Biochemist: The target is a DUF6894 domain-containing protein, with this sequence: MKRYFFDLRDGDELTPDDEGLELSTMEAVQEEAARSLADMARDASRRPHNGAGHRMAIEVRDDTGPVLQAKFTFQIDRLKH

The starting nanobody, numbered sequentially along its chain, is: QVQLVESGGGVVQTGDSLMLSCTVSGHSFYKLNVGWFRQTPRKQREFVAAIKGFLDKTIYGNSVKGRFTVSRDNAKNMVYLRMNSLKPEDTAVYFCAVASFSVRLANLEEKADYWGQGTQVTVSS

Structural biologist: Every structure and binding outcome here is a computed prediction, not a laboratory measurement.

Biochemist: What does L55->G/F101->Y do to the nanobody?

Structural biologist: Predicted affinity is far lower. Binder L55 in CDR2 rests against target F6, L21 and E32, and F101 in CDR3 against target D17. The variant has no reliable pose. Glycine removes a hydrophobic side chain, a plausible cost, but the two replacements aren't separated.

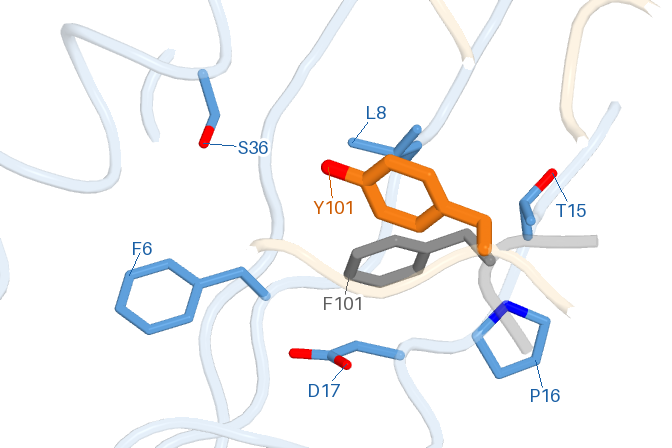
F101->Y near target F6, T15 and D17, with the old side chain gray, the new one orange and target residues blue. Only one of the repeated predictions is pictured each time, with dashes for its possible hydrogen bonds; only those that persist from model to model count as bonds in the text.

Biochemist: And F29->Y/F101->L?

Structural biologist: It is a much poorer predicted binder. F29 in CDR1 only grazes target D43, while position 101 gives up the ring lying against target D17. With no dependable pose, either could be responsible.

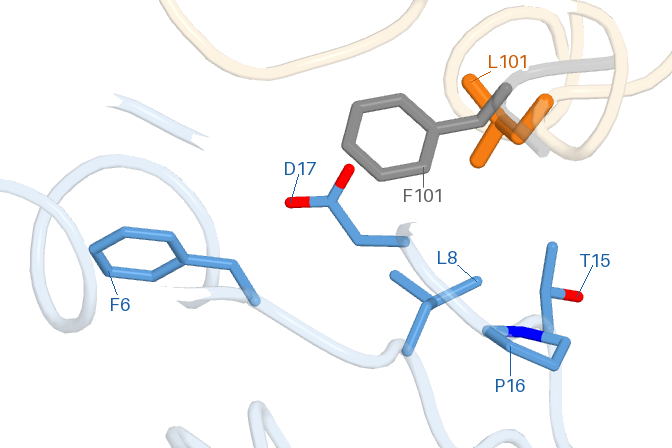
F101->L beside target F6, T15 and D17.

Biochemist: How about Y30->H/R104->Q?

Structural biologist: The predicted effect is negative. Y30 in CDR1 covers target L8, D39, M40 and D43, and R104 in CDR3 hydrogen-bonds to the target's D18 backbone. The new placement is uncertain; a more polar ring or the lost positive charge might matter. The starting design remains the current lead.

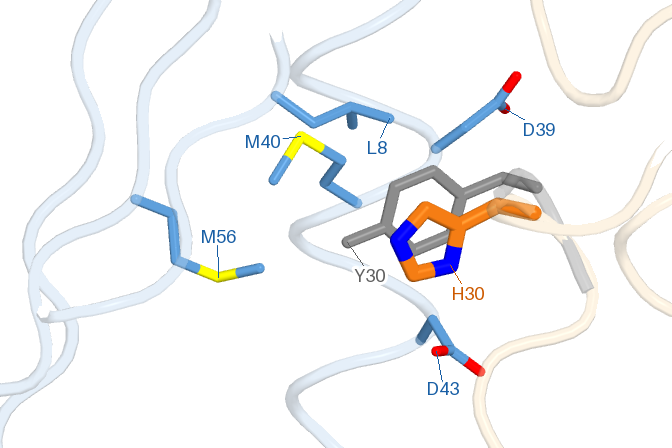
Y30->H among target L8, D39, M40 and D43.

Biochemist: What happens with Y30->F/F101->Y/R104->K?

Structural biologist: It is more likely to bind, by the model, and becomes the current lead. Y101 keeps its contact with target D17, adds L8 and T15, and hydrogen-bonds to the F6 backbone, which phenylalanine's side chain cannot do. F30 retains target M40 and D43, while K104 leans on target D18 without arginine's hydrogen bond. No replacement earns sole credit, but tyrosine's acceptance here points to L55->G as the earlier liability.

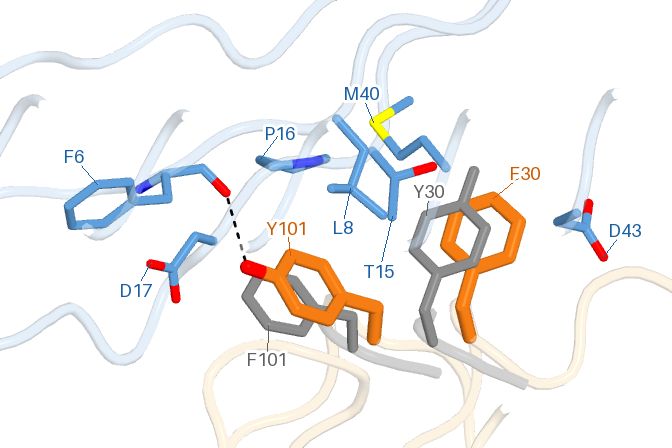
Y30->F/F101->Y with target F6, D17, M40 and D43.

Biochemist: From there, F30->Q/L55->Q/Y101->G?

Structural biologist: Predicted affinity drops sharply, and no convincing pose emerges. The design removes two rings and a leucine, probably sacrificing nonpolar packing on target M40, F6 and L21 along with the tyrosine's hydrogen bond.

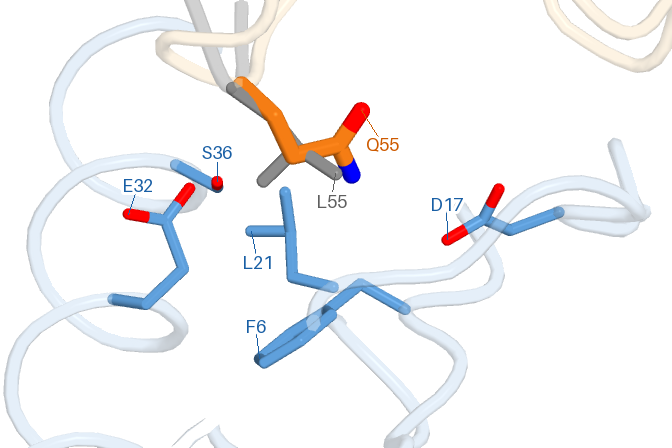
L55->Q near target F6, L21 and E32.

Biochemist: What about K31->N/L55->W?

Structural biologist: That is far less likely to bind, by the model. K31 in CDR1 forms salt bridges with target D10 and E13, which neutral asparagine cannot. Tryptophan may also be too bulky for leucine's place by target F6, though there is no trustworthy pose to check.

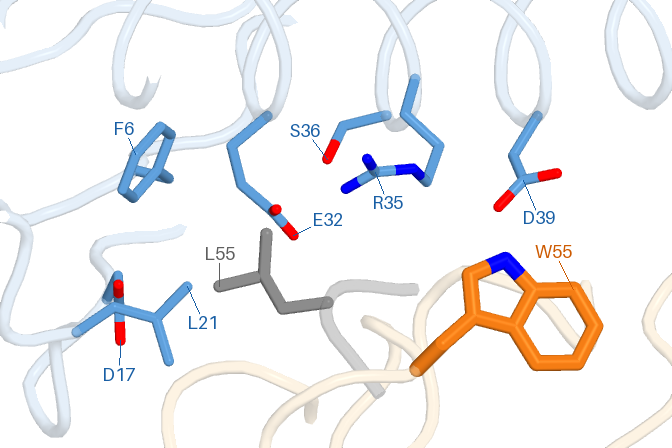
L55->W laid onto the earlier design's pose, near target F6, L21 and E32.

Biochemist: And D56->T alone?

Structural biologist: It is a better predicted binder, and is carried forward. In the preceding lead, this CDR2 aspartate has no consistent contact. Threonine hydrogen-bonds to target E32 through both backbone and side chain, and packs against E32 and R35. A neutral hydroxyl presumably suits that glutamate better than another negative charge.

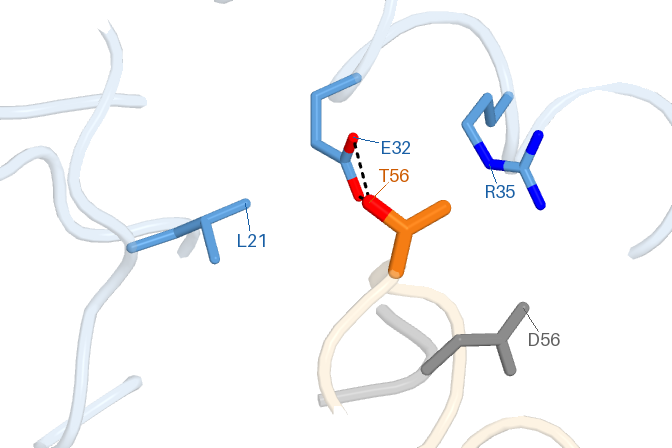
D56->T beside target E32 and R35.

Biochemist: How does S28->N/L105->I fare?

Structural biologist: The predicted effect is strongly negative. S28 in CDR1 makes backbone and side-chain hydrogen bonds to target D43, whereas asparagine only brushes D43 and R47. In CDR3, I105 keeps leucine's backbone bond and packing with target E19. The visible loss is at 28, but that doesn't clear isoleucine.

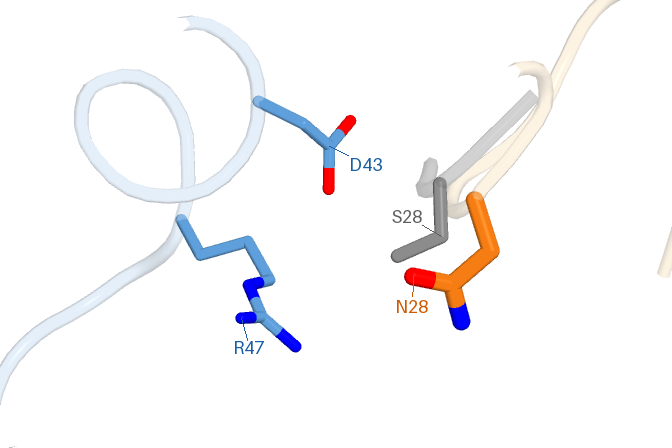
S28->N near target D43 and R47.

Biochemist: What of L55->Y/S100->Y/L105->H?

Structural biologist: Predicted affinity is much lower, with no settled pose. Rings replace the leucines touching target F6, E32 and E19, and a CDR3 serine that scarcely reaches target T15. Crowding is possible, but I can't locate it.

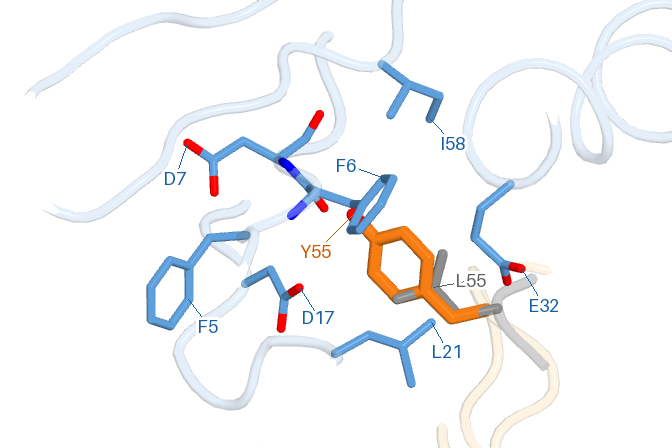
L55->Y laid onto the earlier design's pose, near target F6, L21 and E32.

Biochemist: And K57->L/S102->G?

Structural biologist: Predicted affinity is higher, making this the current lead. In CDR2, L57 preserves lysine's packing on target E19 and L21 without putting a positive charge near target R3. In CDR3, serine's glancing contacts give way to a backbone-to-backbone hydrogen bond between G102 and target D18. T56 also gains a bond to target R35. Either replacement could be helping.

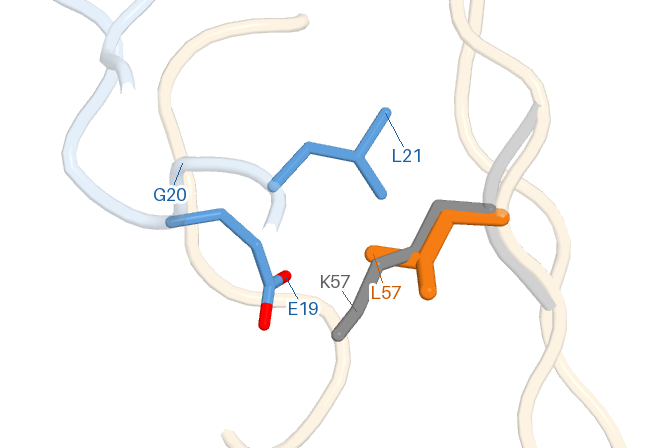
K57->L beside target E19, G20 and L21.

Biochemist: What does Y101->F/L105->F give?

Structural biologist: A far poorer predicted binder. F101 still touches target D17 but loses the hydrogen bond to the F6 backbone. F105 keeps its backbone bond to target E19 but stops packing there. Elsewhere, framework N74 lets go of target D39, so the disturbance seems to spread.

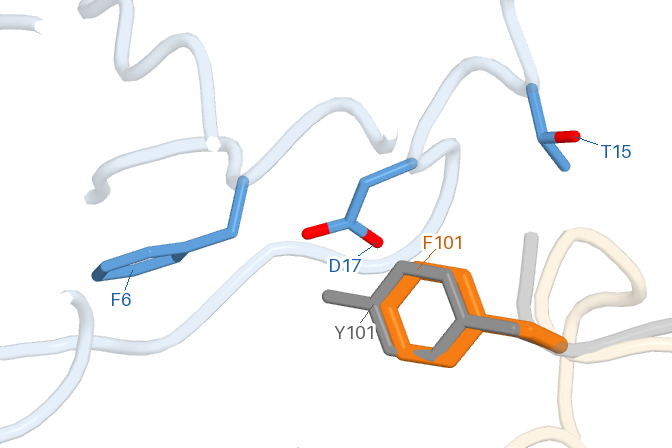
Y101->F near target F6, T15 and D17.

Biochemist: What about L105->R by itself?

Structural biologist: It is much less likely to bind, by the model. Arginine might seem a natural partner for target E19, but no salt bridge forms: the backbone bond stays and the packing goes. In CDR1, S28 loses a hydrogen bond to target D43, and F30 slips off target D39 and M56.

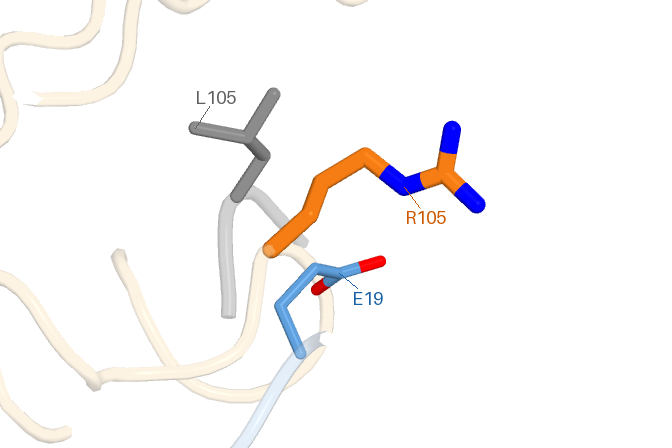
L105->R beside target E19.

Biochemist: And L105->A?

Structural biologist: The predicted effect is negative and large. Alanine likewise keeps only the backbone bond to target E19, and the same CDR1 contacts disappear. Since a long charged side chain and a small nonpolar one both cost so much, I infer that leucine's shape helps seat the whole binder.

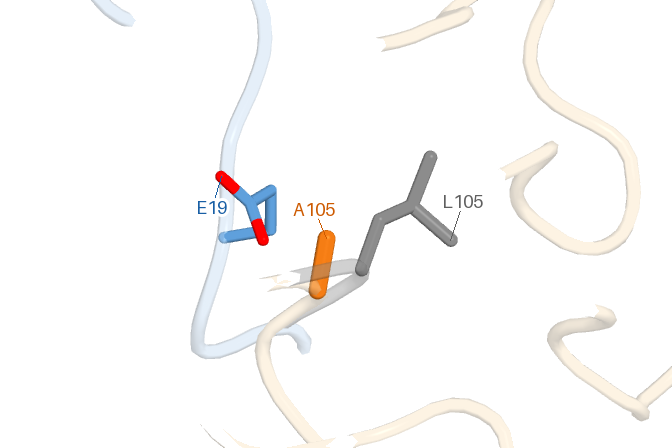
L105->A beside target E19.

Biochemist: How does F54->L/G102->Q compare?

Structural biologist: The predicted effect is positive, and both replacements stay. In CDR2, L54 keeps phenylalanine's contacts with target L8 and S36, trading I58 for D39 and M40. Q102 retains the backbone bond to target D18, adds a side-chain bond to it, and packs on P16 and D18. Glycine is evidently unnecessary for that backbone pairing, though the gain can't be apportioned.

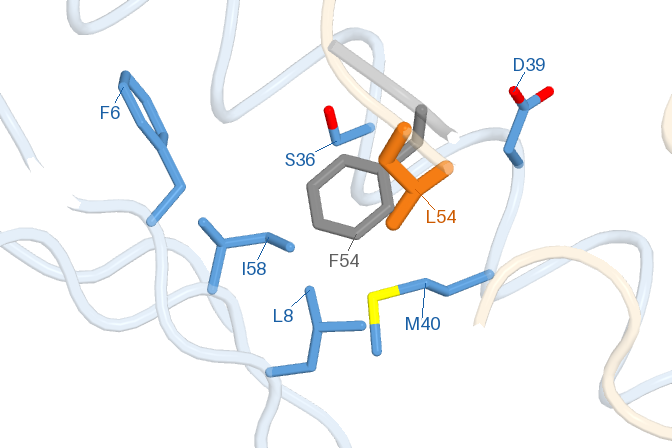
F54->L among target L8, S36, D39, M40 and I58.

Biochemist: What happens with K52->R?

Structural biologist: Predicted affinity is lower. At this CDR2 position, arginine keeps lysine's salt bridge to target D17 and adds packing on E19, but binder L57 loses touch with target L21. The larger side chain may displace its neighbor.

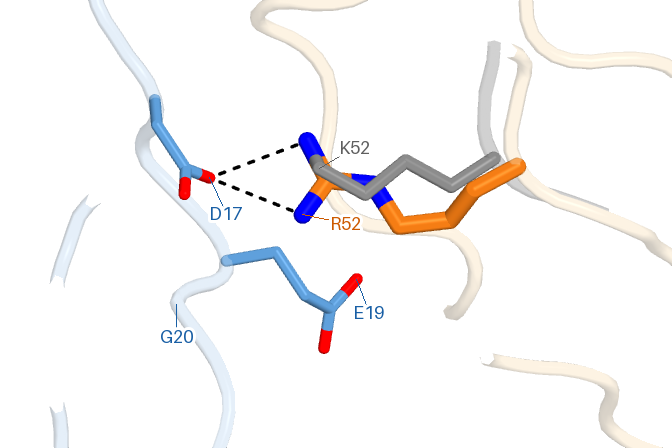
K52->R near target D17, E19 and G20.

Biochemist: And K52->R/T56->D/S100->K?

Structural biologist: It is a poorer predicted binder than the current lead. R52 again pairs with target D17 and touches E19. D56 keeps the backbone bond to target E32 but loses threonine's side-chain bonds to E32 and R35. K100 finds no stable partner, and K31 loses its salt bridge to target D10. Arginine and aspartate each fare worse when compared singly, so K100's effect is unclear.

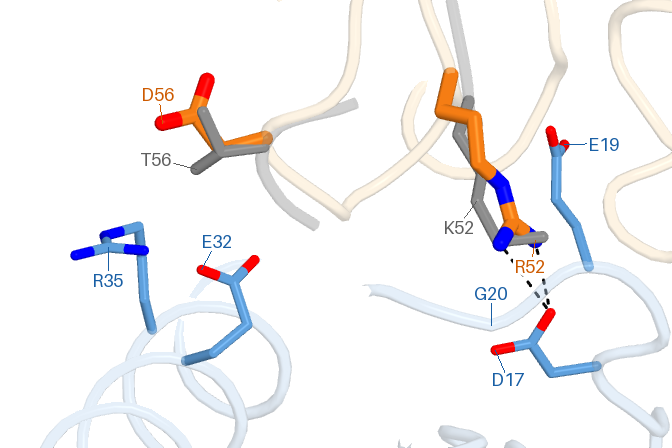
T56->D/K52->R with target D17, E19, E32 and R35.

Biochemist: What about F30->K/L55->Y/L105->T?

Structural biologist: It is far less likely to bind, by the model, and has no reliable pose. Lysine puts a charge where F30 meets target L8 and M40, tyrosine adds bulk by target F6, and threonine replaces the leucine beside target E19. Any of these could contribute.

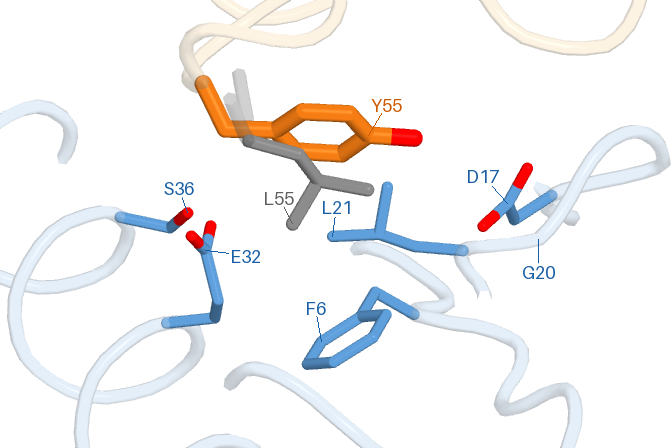
L55->Y laid onto the earlier design's pose, near target F6, L21 and E32.

Biochemist: Which design comes out best overall?

Structural biologist: The one carrying Y30->F/F54->L/D56->T/K57->L/F101->Y/S102->Q/R104->K. Its predicted affinity is far higher than the starting design's, and its interface is modelled with confidence.

Its sequence is: QVQLVESGGGVVQTGDSLMLSCTVSGHSFFKLNVGWFRQTPRKQREFVAAIKGLLTLTIYGNSVKGRFTVSRDNAKNMVYLRMNSLKPEDTAVYFCAVASYQVKLANLEEKADYWGQGTQVTVSS

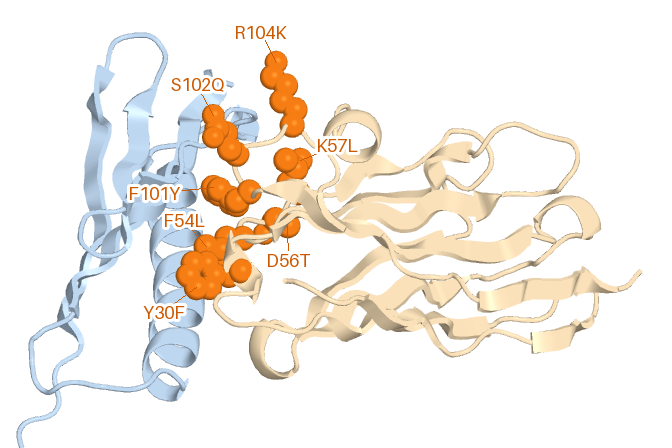
The final complex, with the target pale blue, the binder pale orange and side chains that differ from the start as orange spheres.

Biochemist: So what does this target want from a binder?

Structural biologist: The predictions favor nonpolar packing surrounded by well-placed polar groups. Binder F30 and L54 cover target L8 and M40, L55 meets target F6, and L57 meets target L21. Y101 offers both a ring and a hydroxyl for the target's F6 backbone. Around them, lysines at 31 and 52 pair with target D10, E13 and D17, neutral T56 bonds to target E32 and R35, and Q102 and K104 engage target D18. Framework N74, A75 and N77 hold the target helix at D39, R42 and R46.

The predictions argue against aspartate at 56, arginine at 52 and replacing L105, whose importance exceeds what its few contacts explain. Designs that alter L55 or S28, or put a polar side chain at 30, also fare worse, though always with other replacements alongside. Even on this acidic surface, the model favors shape and hydrogen-bond placement over simply adding positive charge.